Side-chain changes in a minibinder against YtxJ

The target is the bacillithiol system redox-active protein YtxJ from Bacillota.

Target sequence: MVHRIRTPDELEAFFAASATQPALLLKHSTRCPISAAAYDAFQAVARSLPDRARYAVVYVVEDRPLSNAVAERTQVKHESPQVLLVKDGVVRWHASHWDITVDALERALTRF

Starting binder sequence: QPMTAQDMLDIVEKSKPSSKEARKAKNEVVNFAKNGIKAGVDSVILAHKIAAAMLKYMKLQSPKEKEKVYPVFDKW

The two are predicted to dock like this:
Amino acid sequence: MVHRIRTPDELEAFFAASATQPALLLKHSTRCPISAAAYDAFQAVARSLPDRARYAVVYVVEDRPLSNAVAERTQVKHESPQVLLVKDGVVRWHASHWDITVDALERALTRF
Amino acid sequence: QPMTAQDMLDIVEKSKPSSKEARKAKNEVVNFAKNGIKAGVDSVILAHKIAAAMLKYMKLQSPKEKEKVYPVFDKW
């Protein structure tokens, strides 16, 4: 199940939870067709591998300050769509734009 | 508001193809987009289809030319 993070406290908890299990965060734009395709791929992986990771989404337009906080905390330049794989509070892998596919997500989860 | 088919077409047309193969793929996306607009396809639905069609073109583009296109999407 993909959880929408709406607050800084939820974001903090999500990074903390990455200590026990890989955490996948999608930065998603509700206005962009490329981001819609990325979100479909993200949801498909969350449904097929629900126990391999924690799955969350940040809406980059509606929650811009939170989206900015992700970039600040991770030191990963903002892109949209963008997916970040977090383990032990550190980004271990990220992909953006058309690179966010089911295959890419599944491959990343086997490595981390 | 969501990106329209015209927004997507404008982005594709502005981009410079990095090779002869990329130019051919660009022309296919442009023709697909123009035909859909002329036929009156719903603009939001067509934008989604143009984005899917752009995958082949973007795969053929050099990193330099991709980096000129990506910021447009990063800000939507």

All structures and outcomes described here are computed predictions, not measurements, and real binding may differ.

The first step, Leu55Phe in the binder's third helix, is predicted to make little difference to binding. Leucine rests against the target's Trp98, and phenylalanine keeps that contact while also reaching Thr101. The extra hydrophobic surface brings no evident gain, so leucine stays.

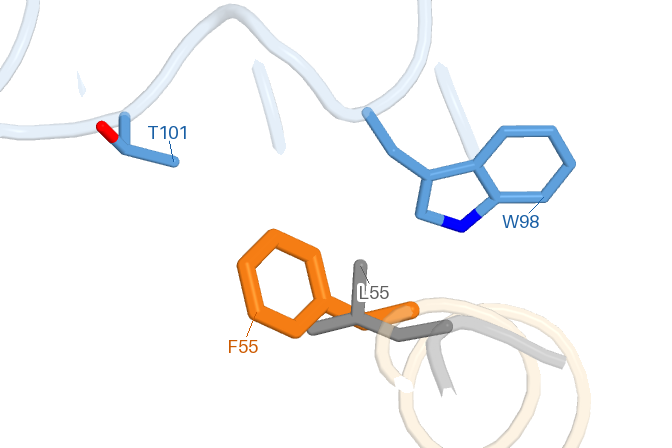
Leu55Phe beside target Trp98 and Thr101, with the old side chain in gray, the new one in orange and target residues in blue. The close-ups each come from a single predicted structure, whose polar contacts are dashed; the text follows the consensus of the predictions, so the two can differ.

Predicted affinity following Ala47Ser, in the same helix, turns out far lower. Alanine only grazes the target's Pro33, yet with serine the binder has no reliable placement on the target. One possible reason is that the added hydroxyl is costly to bury beside a nonpolar proline ring.

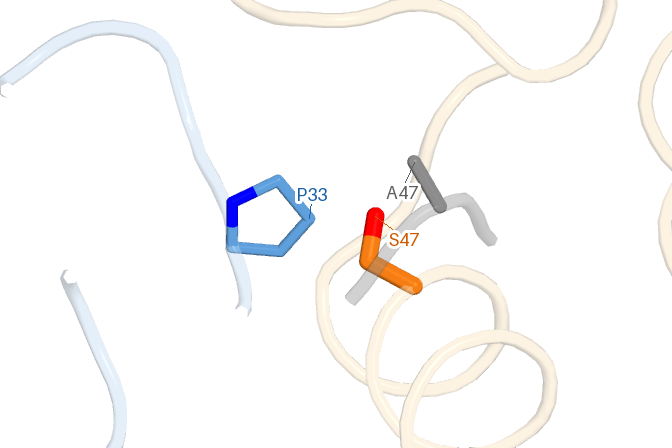
Ala47Ser beside target Pro33.

With Asp74Ser in its fourth helix, the binder is predicted to fall far short of the running best. Aspartate forms hydrogen bonds to the target's His97 and the backbone of Ser80, makes a backbone hydrogen bond to His78, and lies against Glu79. The variant has no dependable binding geometry, perhaps because serine is too short to span these partners.

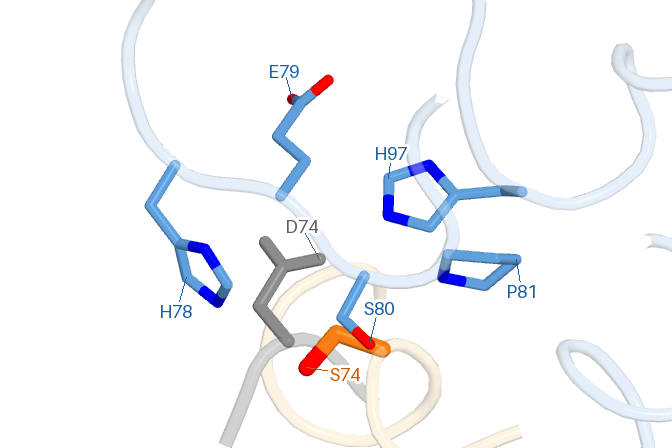
Asp74Ser, overlaid on the earlier design's pose, with target His78, Glu79, Ser80 and His97.

Following Ala51Arg, in the third helix, the modelled complex is less stable. Alanine sits against the target's Pro33 and Ile34 and makes a backbone hydrogen bond to Trp98. Arginine touches Pro33 and Ala37 but gives up the other two contacts, and the binder's Met3 parts from the target's Cys32. A long side chain here seems to disturb the close fit.

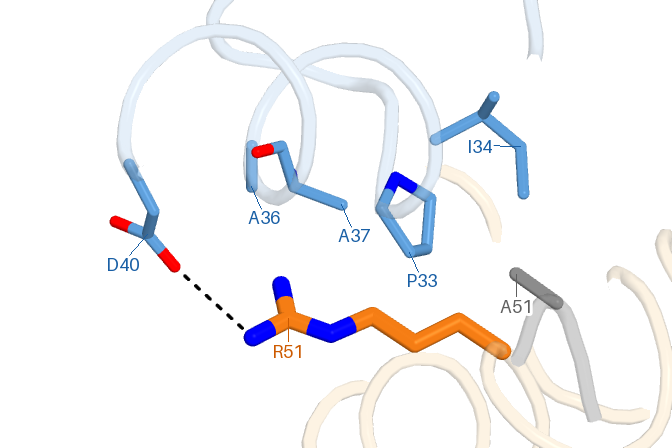
Ala51Arg among target Pro33, Ile34, Ala36, Ala37 and Asp40.

The Asp74His variant is expected to bind the target much worse. Aspartate's hydrogen-bond network gives way to an arrangement too uncertain to interpret. Histidine can form hydrogen bonds too, but its ring is bulkier and presumably presents its polar atoms in unsuitable places.

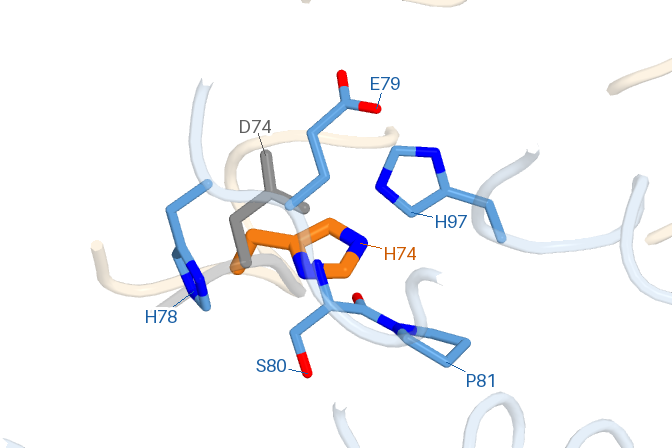
Asp74His, overlaid on the earlier design's pose, with target His78, Glu79, Ser80 and His97.

For the Asp74Tyr variant, computed affinity relative to the running best falls steeply. No trustworthy complex emerges. A large aromatic ring would probably crowd the space where aspartate meets the target's Ser80 and His97, and would carry its hydroxyl well beyond them.

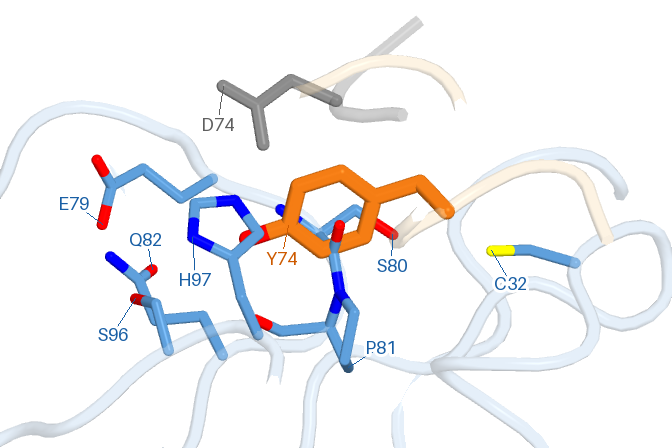
Asp74Tyr, overlaid on the earlier design's pose, with target Cys32, Glu79, Ser80, Gln82 and His97.

Asp74Asn is expected to leave binding about as it is. Asparagine has nearly the shape of aspartate and preserves the hydrogen bonds to the target's His78, Ser80 and His97. It also removes a negative charge from beside the target's Glu79, with no clear benefit. Geometry appears to matter more than charge here, and the running best keeps aspartate.

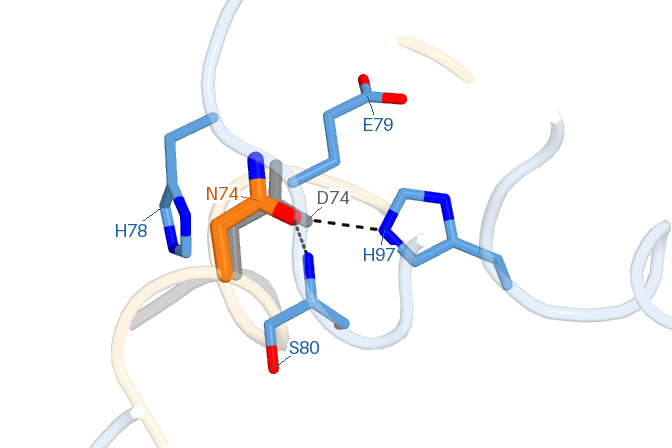
Asp74Asn with target His78, Glu79, Ser80 and His97.

Modelled affinity following Asp74Thr turns out much lower, and the binder cannot be positioned with any certainty. Threonine is polar and similar in size to aspartate, but it branches next to the backbone and offers only a hydroxyl. It likely cannot link the target's Ser80 and His97 as a carboxylate or amide does.

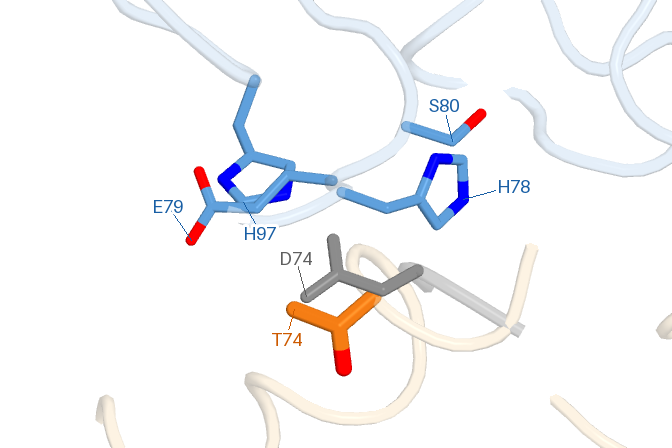
Asp74Thr with target His78, Glu79, Ser80 and His97.

With Tyr70Lys in the fourth helix, the binder is expected to underperform the running best. Tyrosine lies against the target's His97 and Trp98. Lysine still touches both, adding a backbone hydrogen bond to His97 and a salt bridge with the target's Asp99. Elsewhere, however, binder Ala51 and Asp74 lose their backbone hydrogen bonds to target Trp98 and His78, respectively, and binder Met3 loses target Cys32. The aromatic ring may help seat the whole binder in a way that a new charge pair cannot replace.

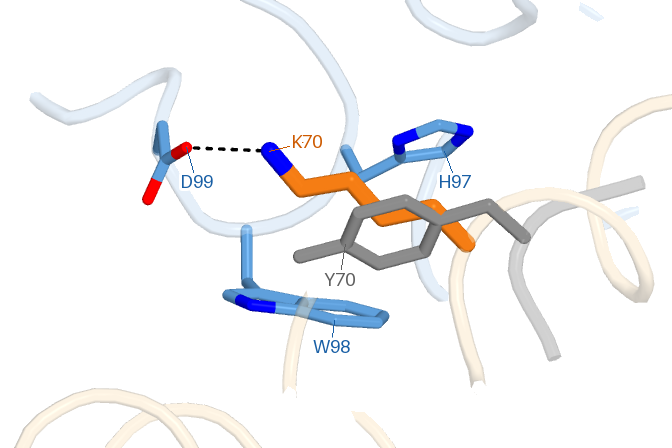
Tyr70Lys beside target His97, Trp98 and Asp99.

Following Met3Trp, in the binder's N-terminal loop, the predicted complex is far less stable. Methionine pairs backbone to backbone with the target's Arg31 through a hydrogen bond and lies across Cys32 and Pro33. Tryptophan leaves the docking unresolved, possibly because its rigid rings cannot follow the surface as a flexible chain does.

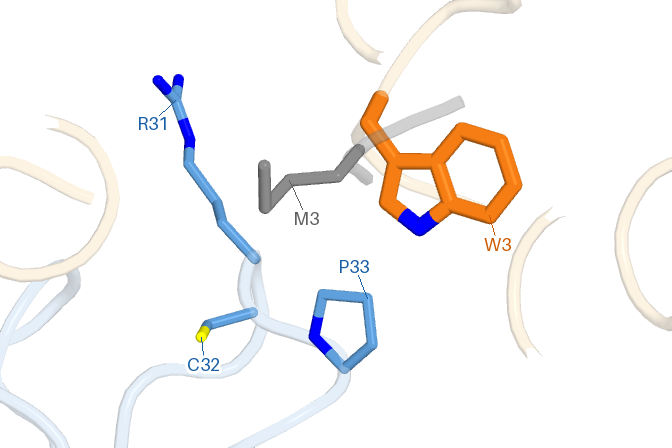
Met3Trp beside target Arg31, Cys32 and Pro33.

The Met58Phe variant, altered in the third helix, is predicted to bind much worse. Both side chains contact the target's Trp98. With phenylalanine, the binder's Val69 also meets that tryptophan, while the binder's Ala51 loses its backbone hydrogen bond to it. The stiffer ring may shift the fit around Trp98, though these contacts hardly explain so large a drop.

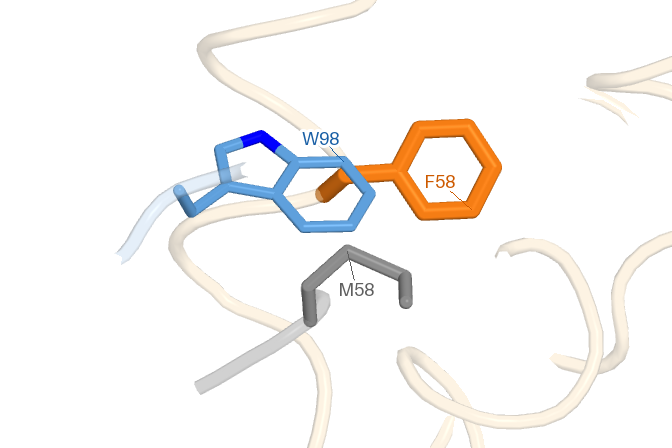
Met58Phe beside target Trp98.

For the Met3Leu variant, expected affinity falls far below that of the running best, and no well-defined binding mode remains. Leucine is hydrophobic and close to methionine in size, so those properties are evidently not enough. The fit over the target's Cys32 and Pro33 may depend on a slender, unbranched chain.

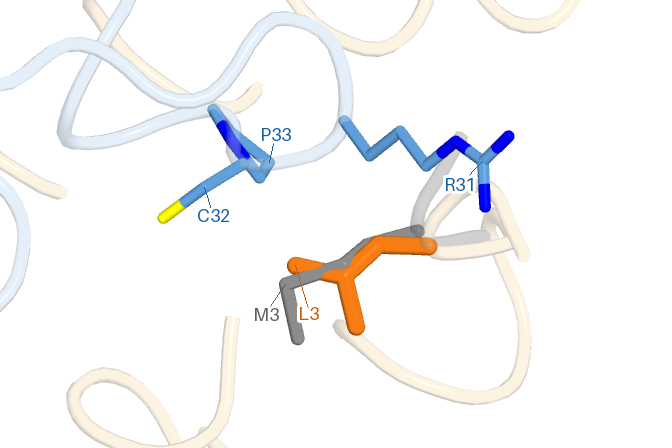
Met3Leu beside target Arg31, Cys32 and Pro33.

His48Arg, in the third helix, is predicted to improve binding. Histidine contacts the target's Pro33 and Ala36, and arginine retains both while forming a salt bridge with Asp40. Its hydrocarbon stem apparently serves the nonpolar patch as its positive tip reaches the acid, and no other contact is lost. This variant becomes the running best.

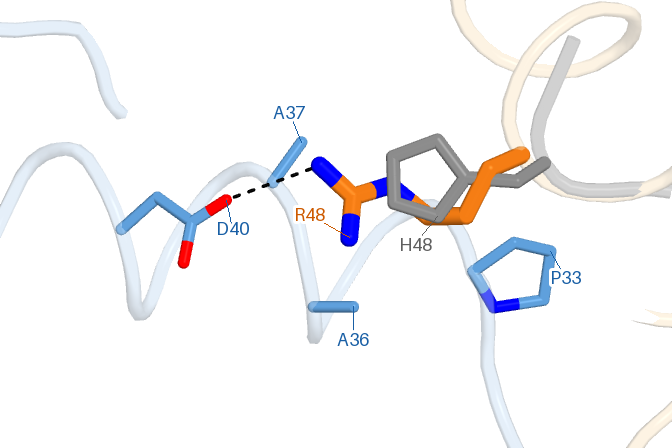
His48Arg with target Pro33, Ala36, Ala37 and Asp40.

Computed affinity following Leu55Arg, added to the Arg48 design, turns out higher. Like leucine, arginine lies against the target's Trp98, and it also donates a hydrogen bond to that residue's backbone. The site may suit a side chain that combines packing with polar character, although the bond itself need not be the cause. The mutation is carried forward, so the running best now has both arginines.

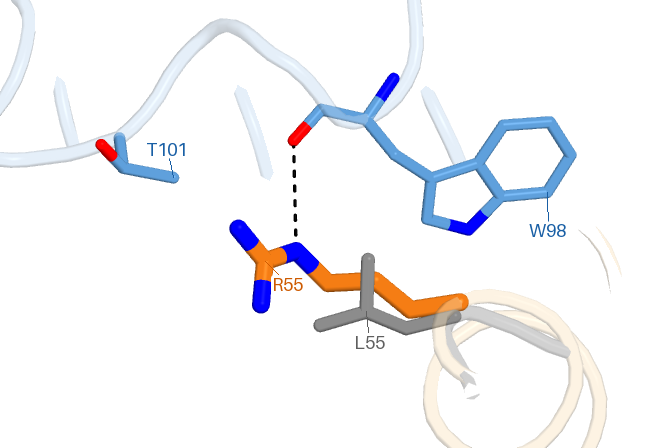
Leu55Arg beside target Trp98 and Thr101.

With Lys16Tyr in one of its loops, the binder is predicted to roughly match the running best. Neither residue makes lasting contact with the target, which probably explains why trading a charge for an aromatic ring matters so little. Lysine is retained.

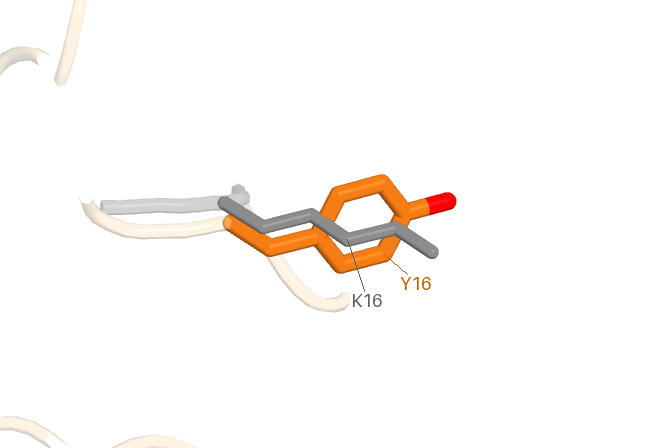
Lys16Tyr, with no target residue near enough to be drawn.

Following Asp74Asn, now made alongside both arginines, the modelled complex is about equally stable. The amide again keeps the hydrogen bonds to the target's His78, Ser80 and His97 and still rests against Glu79. Relieving the like-charge pairing brings no clear advantage in this background either, and aspartate stays.

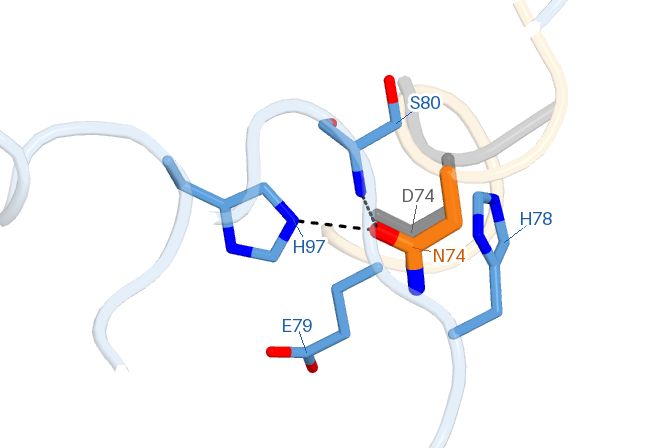
Asp74Asn among target His78, Glu79, Ser80 and His97.

The Arg55His variant is expected to bind about as well as the running best. Histidine stays against the target's Trp98 but lacks the hydrogen bond to its backbone, and binder Ala51 loses touch with target Ile34. That bond therefore seems dispensable. A flat, polar group beside the tryptophan may be what arginine and histidine both supply, but the contacts do not settle this. Arginine is kept.

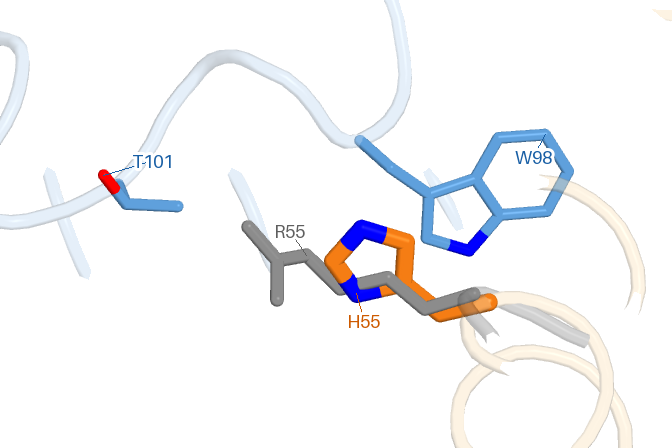
Arg55His beside target Trp98 and Thr101.

For the Lys56Thr variant, predicted affinity stays about level. Although it neighbors Arg55 in the binder's third helix, this position has no persistent contact with the target as either lysine or threonine. The mutation is not carried forward.

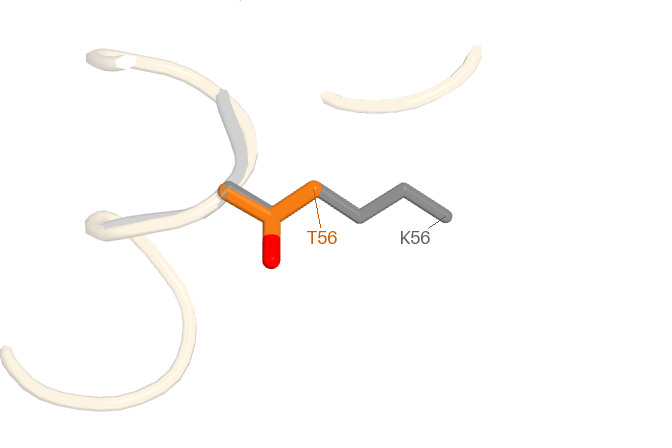
Lys56Thr, with no target residue near enough to be drawn.

Ala51Ile is predicted to impair binding severely. Isoleucine keeps alanine's contacts with the target's Pro33 and Ile34 and its backbone hydrogen bond to Trp98, and even adds packing against that tryptophan. As with arginine at this position, however, binder Met3 separates from target Cys32. Extra bulk may wedge the surfaces apart, though the contacts do not show why isoleucine fares so poorly.

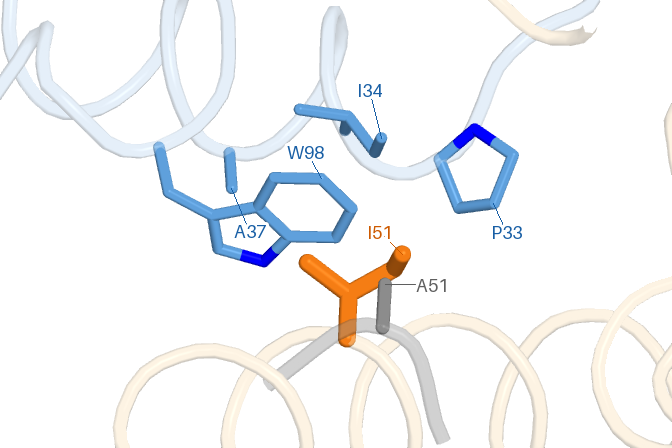
Ala51Ile among target Pro33, Ile34, Ala37 and Trp98.

The best design overall carries His48Arg and Leu55Arg. Its interface is modelled with confidence, and it is predicted to bind far better than the starting design.

Final binder sequence: QPMTAQDMLDIVEKSKPSSKEARKAKNEVVNFAKNGIKAGVDSVILARKIAAAMRKYMKLQSPKEKEKVYPVFDKW

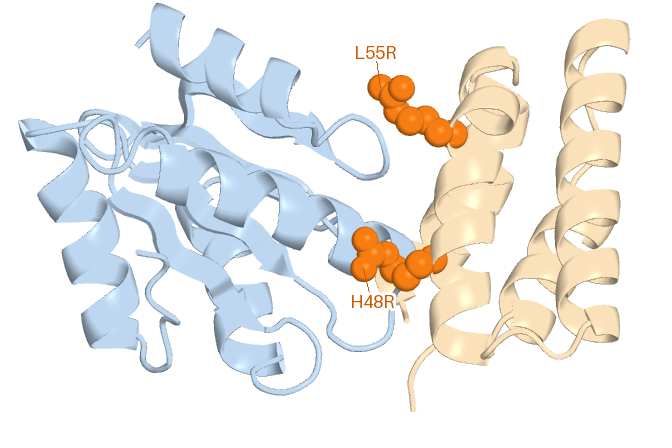
The whole final complex, with the target in pale blue, the binder in pale orange and the side chains changed by His48Arg and Leu55Arg as orange spheres.

The predictions favor a binder that fits closely around the target's Pro33 and Trp98. Binder Met3, Met8, Ala47, Arg48 and Ala51 surround the proline, while Met54, Arg55, Met58, Tyr70 and Phe73 cover the tryptophan. Among the residues tried, the preference is for small alanines at 47 and 51, flexible methionines at 3 and 58, and aromatic tyrosine at 70. Position 74 calls for the shape of aspartate or asparagine, which can hydrogen bond to both Ser80 and His97 of the target. Position 48 favors arginine, long and positive enough to pair with the target's Asp40, and position 55 favors a polar side chain that still lies against Trp98, either arginine or histidine.

The same predictions argue against a hydroxyl at binder position 47, added bulk at 51, a ring or branch at 3, a ring at 58, lysine at 70, and short hydroxyl-bearing or aromatic side chains at 74. The mutations at 16 and 56, outside the contact surface, offer little. A new contact is most likely to help when the existing ones survive alongside it.